Biochemist: The target is the Activator of Hsp90 ATPase homologue 1/2-like C-terminal domain-containing protein from Planococcaceae.

Its sequence is: MTAEITKNPTGYNATFNRYFEHSPEQVWAMLTDNRKIHRWFSGLQMEEEGELGHLSLEMGHGQKKEFPITEYKKGEVLAFEWGDDHVHFELAPEGQGTRVKMVETLPDITGQTPKDVAGWHVALDIMEAILDGHGIERTSEWERWYPEYKRLFESMGVDFA

The starting minibinder is: MPLSEEDLKFLSGFLYLAGKNITAEELKKLTKEEVVKIYEEYQEKIDQLPGDKEAARIVNKLR

Structural biologist: All the structures and binding changes we discuss are computed predictions, not laboratory measurements.

Biochemist: Tell me whether A56L affects how the binder binds the target.

Structural biologist: It seems to: predicted binding weakens. A56, in the binder's fourth helix, rests against target Q112. The leucine mutant has no reliable pose, so I can only suggest that the larger side chain lacks room.

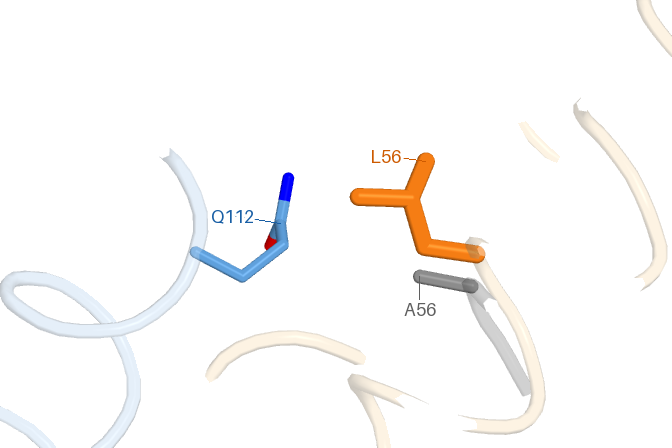
Binder substitution A56L beside target Q112, with the old side chain gray, the new one orange and target residues blue. Here and below, any dashes link polar atoms that lie close in one sampled model; some don't hold up in repeat predictions, and the text doesn't count them.

Biochemist: Is binding preserved, improved, or reduced following K53D?

Structural biologist: Reduced, in the prediction. This binder loop lysine forms a salt bridge with target D85, touches Q112, and hydrogen-bonds to T113 and the D108 backbone. Aspartate reverses the charge beside an acidic partner, which may be why no convincing complex emerges.

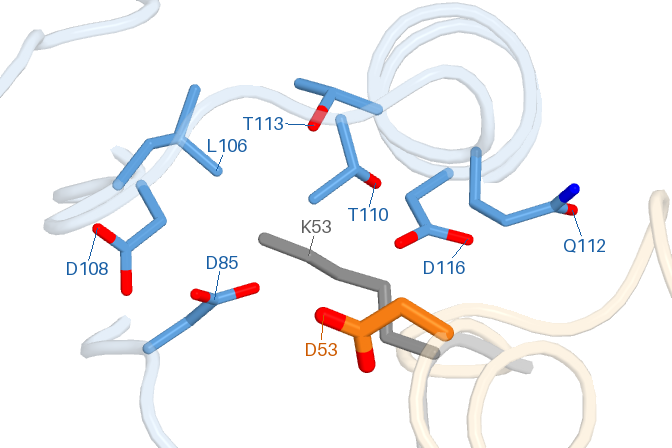
Binder substitution K53D, with target residues including D85, D108, Q112 and T113.

Biochemist: Does the Y16N mutant outperform the current lead, still our starting design?

Structural biologist: No, it is predicted to underperform. Y16, in the binder's first helix, lies against target G60. Glycine leaves backbone exposed for a broad ring to cover, and asparagine probably covers it poorly, though the mutant's placement is uncertain.

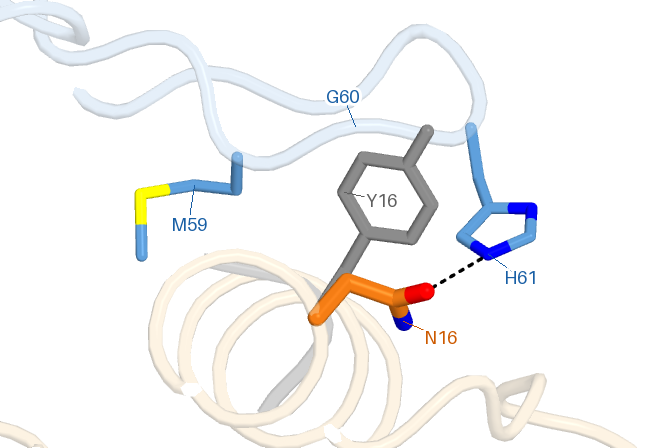
Binder substitution Y16N, with target M59, G60 and H61.

Biochemist: Tell me whether D52Y affects binding.

Structural biologist: It seems to: modelled binding weakens. The binder's loop aspartate touches target Q112 and sits near the like-charged D116, so removing its charge might look helpful. But the tyrosine mutant finds no dependable pose, and the contacts don't explain why.

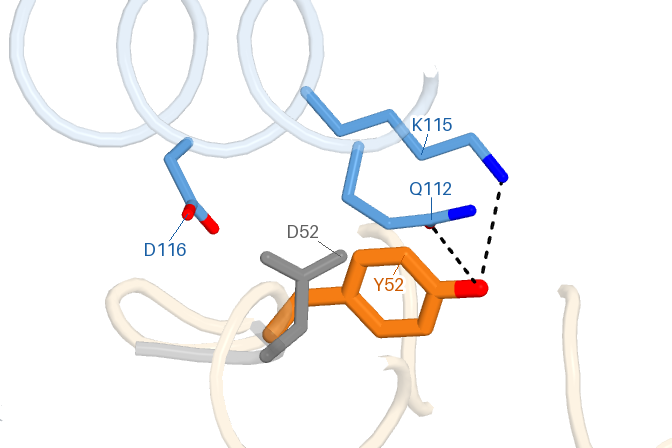
Binder substitution D52Y, with target Q112, K115 and D116.

Biochemist: Is binding preserved, improved, or reduced following K53Y?

Structural biologist: Predicted binding is reduced, with no trustworthy pose. Tyrosine cannot replace lysine's salt bridge to target D85. Since a neutral residue also fares worse here, losing the positive charge may be costly in itself.

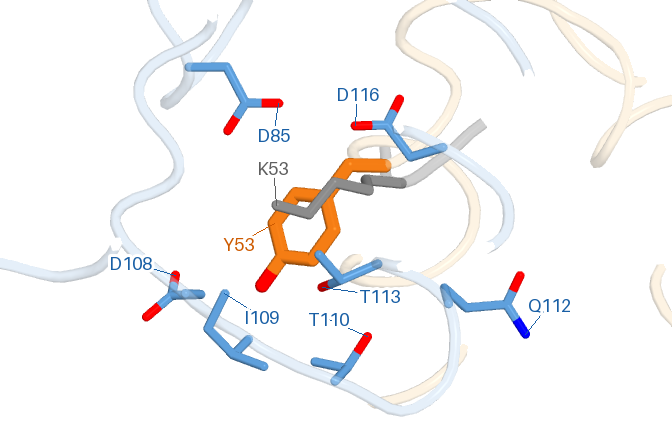
Binder substitution K53Y, with target residues including D85, Q112 and T113.

Biochemist: Does the I22E mutant outperform the current lead?

Structural biologist: No, it underperforms in the prediction, and its docking is uncertain. Binder I22 hydrogen-bonds to target H61 through its loop backbone. Glutamate could do that too, so this contact doesn't account for the loss.

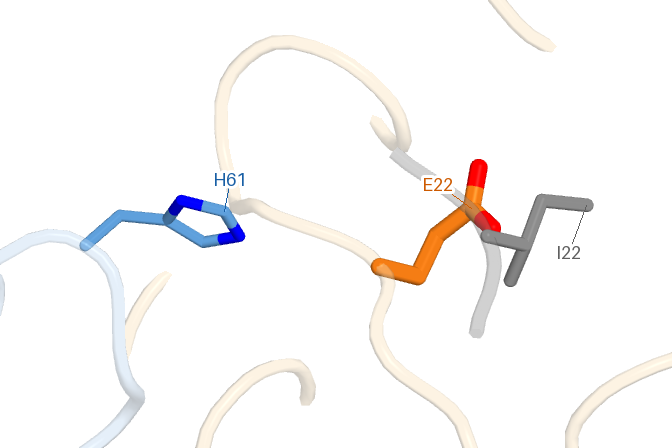
Binder substitution I22E, with target H61.

Biochemist: Tell me whether Q48K affects binding.

Structural biologist: It seems to: computed binding weakens. Q48, in the binder's third helix, fits against target T139 and W142 and hydrogen-bonds to T139. Lysine may be a poor substitute for that neutral amide, although there is no reliable mutant pose to inspect.

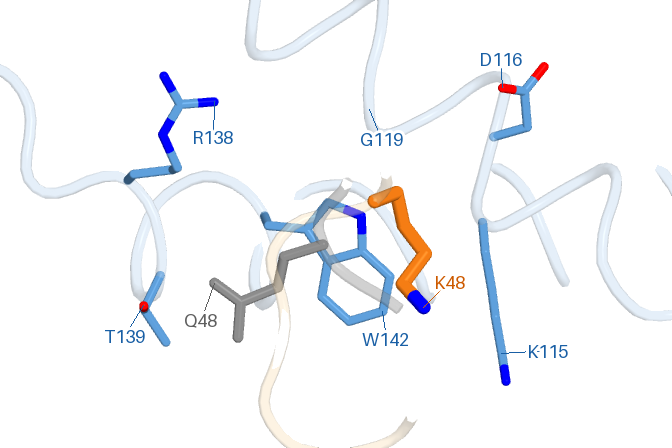
Binder substitution Q48K, with target residues including R138, T139 and W142.

Biochemist: Is binding preserved, improved, or reduced following F10E?

Structural biologist: Improved, as modelled, so this becomes the current lead. In the first helix, phenylalanine leans on target M59 and K65, whereas glutamate forms a salt bridge with K65, the likely source of the gain. Binder F14 also moves its contact from target L57 to M59, binder Y16 reaches that same methionine, and binder K9 gains a backbone hydrogen bond with target Q63.

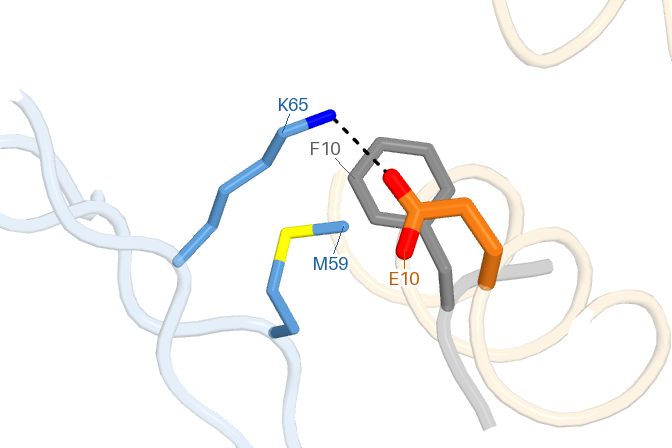
Binder substitution F10E, with target M59 and K65.

Biochemist: Does the E44H mutant outperform the current lead?

Structural biologist: Yes, it is predicted to, and the substitution is kept. Binder E44, in the third helix, sits close to the similarly negative target E143. Histidine hydrogen-bonds to that glutamate and nestles against it and target W142, apparently turning repulsion into attraction.

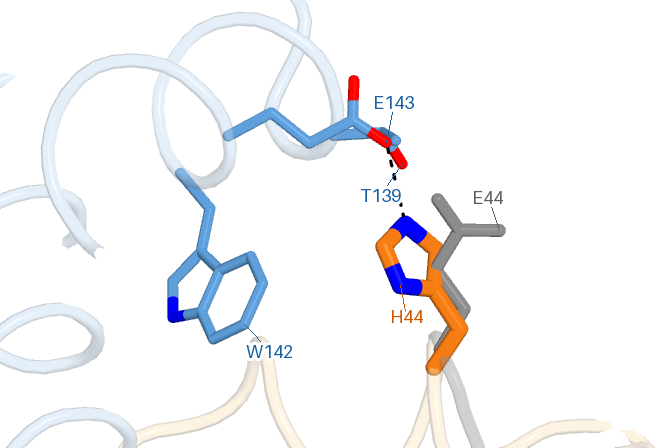
Binder substitution E44H, with target T139, W142 and E143.

Biochemist: Tell me whether D47P affects binding.

Structural biologist: It seems to: predicted binding weakens. Binder D47 forms a salt bridge with target K115 and hydrogen bonds with Q112 and W142. Proline makes no lasting contact and, lacking a backbone NH, may distort the third helix. The binder shifts, gaining some packing elsewhere but losing its hydrogen bonds to target E143 and T139.

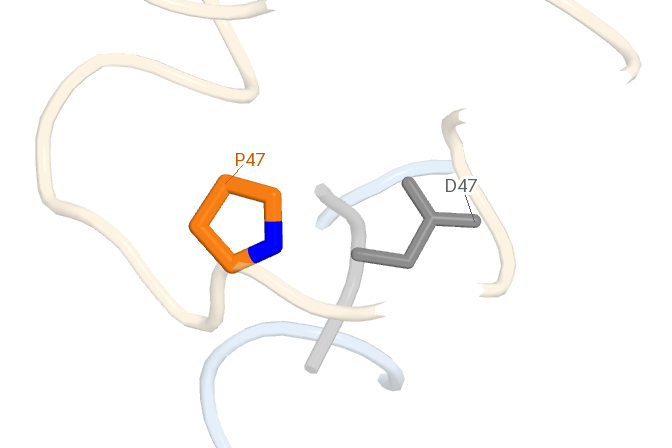
Binder substitution D47P, with the old binder laid onto the new pose and no target residue near enough to draw.

Biochemist: Is binding preserved, improved, or reduced following F14H?

Structural biologist: Greatly improved, in the prediction, so F14H joins F10E and E44H in the current lead. Both rings at this first-helix position touch target M59, and the contacts don't explain so large a gain. A smaller, more polar ring may simply suit the site.

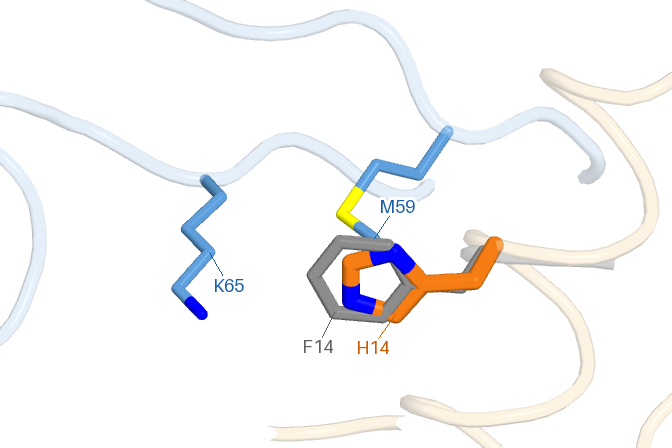
Binder substitution F14H, with target M59 and K65.

Biochemist: Does the Q43M mutant outperform the current lead?

Structural biologist: No, its computed binding is far weaker. Binder Q43 only grazes target K115, and methionine has no consistent partner. However, its third-helix neighbor H44 loses its contacts with target W142 and E143, suggesting that the damage is indirect.

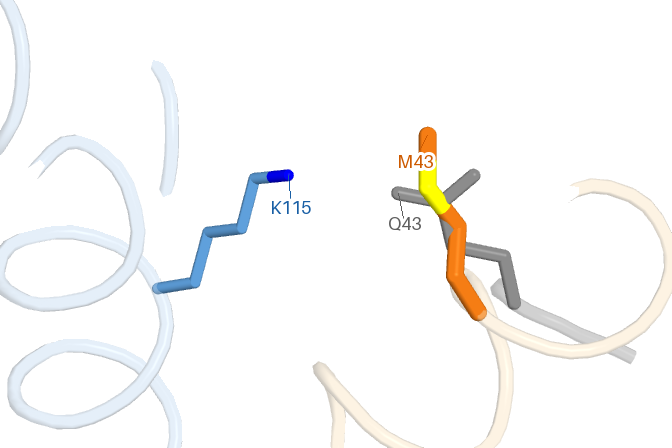
Binder substitution Q43M, with target K115.

Biochemist: Tell me whether T23N affects binding.

Structural biologist: It doesn't appear to: predicted binding is about the same, and the current lead keeps threonine. Either small polar residue in this loop rests on target H61. Binder S12 switches its hydrogen bond from target H61 to Q63, and binder D52 gains contact with target W82, without evident net benefit.

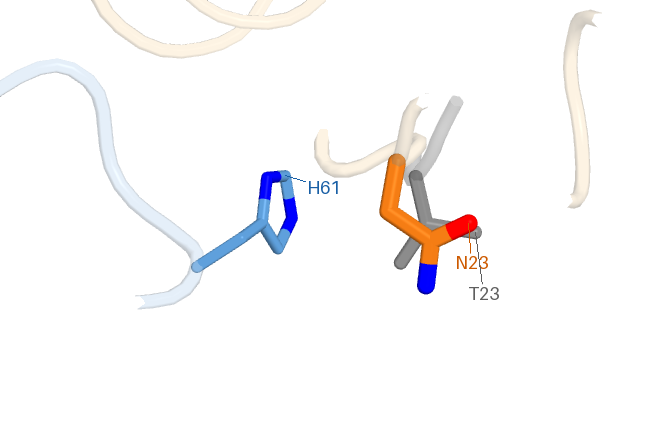
Binder substitution T23N, with target H61.

Biochemist: Is binding preserved, improved, or reduced following K53E?

Structural biologist: Sharply reduced, as modelled. Glutamate hydrogen-bonds to target T110 and T113, but gives up the D85 salt bridge and brings negative charge near D85 and D116. A new salt bridge from binder R57 to target D84 doesn't compensate. Together with the aspartate and tyrosine mutants, this suggests that the acidic patch prefers a positive partner.

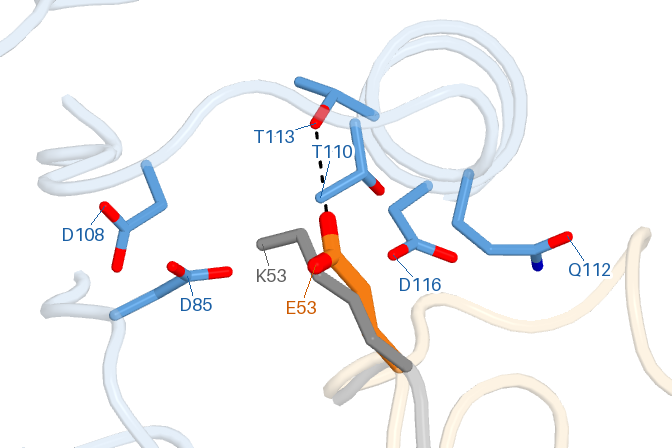
Binder substitution K53E, with target residues including D85, T110, T113 and D116.

Biochemist: Does the G51H mutant outperform the current lead?

Structural biologist: Yes, it outperforms in the prediction and becomes the current lead. The binder's loop glycine makes backbone hydrogen bonds with target W82 and D116. Histidine keeps both, adds a hydrogen bond to target Q112, and lies against K115 and D116. These additions seem to outweigh hydrogen bonds lost elsewhere, to target H61 and W142.

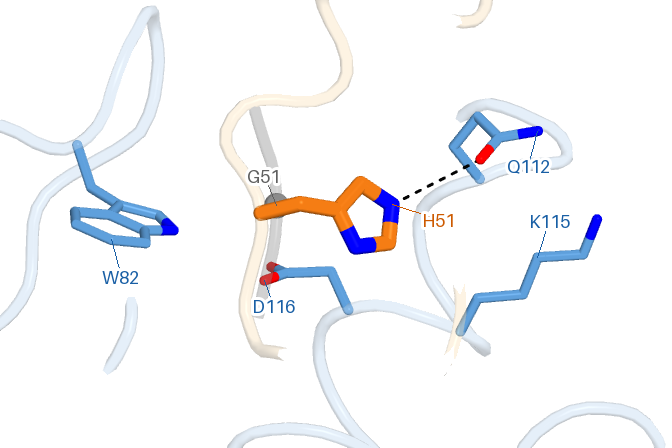
Binder substitution G51H, with target W82, Q112, K115 and D116.

Biochemist: Tell me whether P50M affects binding.

Structural biologist: It seems to: computed binding weakens. Binder P50 tucks among target F41, W82, G119 and W120. Methionine keeps these partners, reaches A123 and gains a backbone hydrogen bond with W82. But binder H51 loses its own bond to that tryptophan, and binder Q48 and L49 lose touch with target R138. Proline's rigidity probably holds the loop in shape.

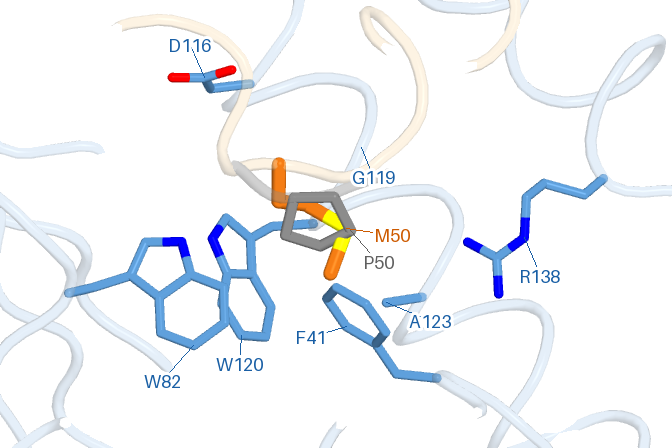
Binder substitution P50M, with target residues including F41, W82, W120 and A123.

Biochemist: Is binding preserved, improved, or reduced following Q48W?

Structural biologist: Predicted binding is much reduced. Tryptophan still meets target R138 and W142 but loses glutamine's packing and hydrogen bond with T139. Among other changes, binder H44 loses its hydrogen bond to target E143. As with lysine, I infer that the site favors glutamine's size and amide group.

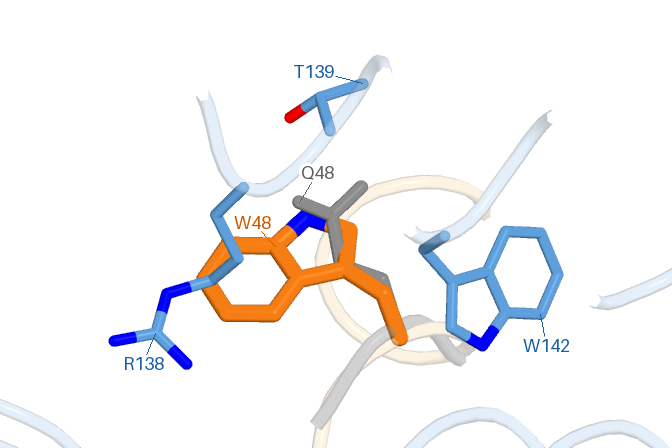
Binder substitution Q48W, with target R138, T139 and W142.

Biochemist: Does the Y16I mutant outperform the current lead?

Structural biologist: No, it is predicted to underperform by a wide margin. Tyrosine now spans target M59 and G60, while isoleucine touches only G60. Binder D47 regains a backbone hydrogen bond with target W142, but that isn't enough. With polar asparagine and nonpolar isoleucine both worse, the ring's reach probably matters.

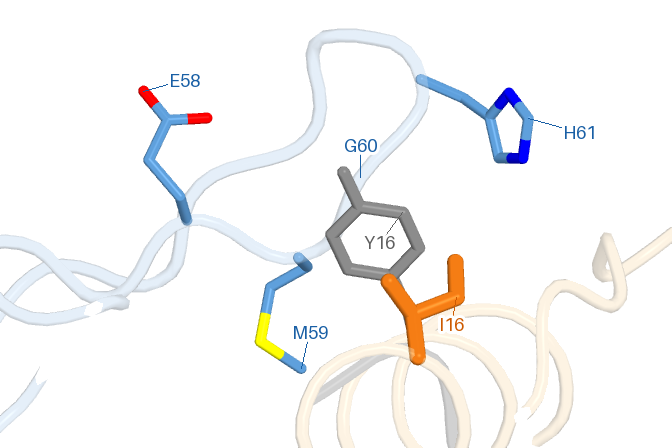
Binder substitution Y16I, with target E58, M59, G60 and H61.

Biochemist: Which design is best overall?

Structural biologist: The one carrying F10E, F14H, E44H and G51H. It is predicted to bind far better than the start, with a confidently modelled interface.

Its sequence is: MPLSEEDLKELSGHLYLAGKNITAEELKKLTKEEVVKIYEEYQHKIDQLPHDKEAARIVNKLR

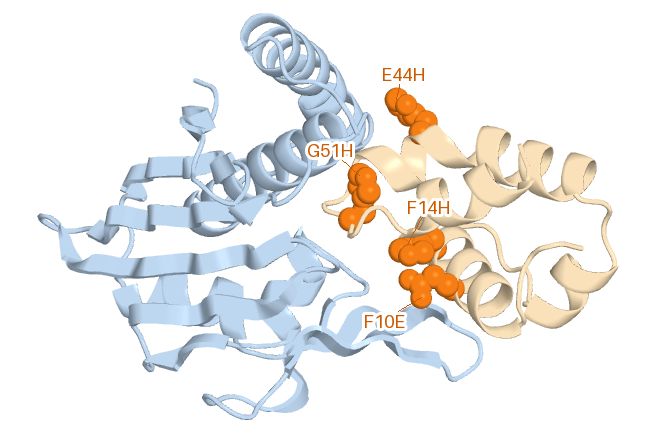
The whole final complex, with the target pale blue, the binder pale orange and side chains that differ from the start as orange spheres.

Biochemist: What does this target want from a binder?

Structural biologist: The predictions favor charges matched locally: binder E10 and D52 with target K65, binder D47 with target K115, and binder K53 with target D85. In the binder's loop, they favor a rigid proline at 50 against the target's aromatic cluster and histidine at 51 reaching target Q112.

On the binder's first helix, they prefer histidine at 14 and a broad tyrosine ring at 16, both against target M59. On the third, they prefer hydrogen-bonding side chains, histidine at 44 for target E143 and glutamine at 48 for target T139, with glutamine retained at 43.

In the binder, they disfavor acids at 22, 44 and 53, proline at helical position 47, smaller residues at 16, and the bulkier replacements tried at 48, 50, 52 and 56. An added contact seems to help only when it outweighs what the rest of the interface gives up.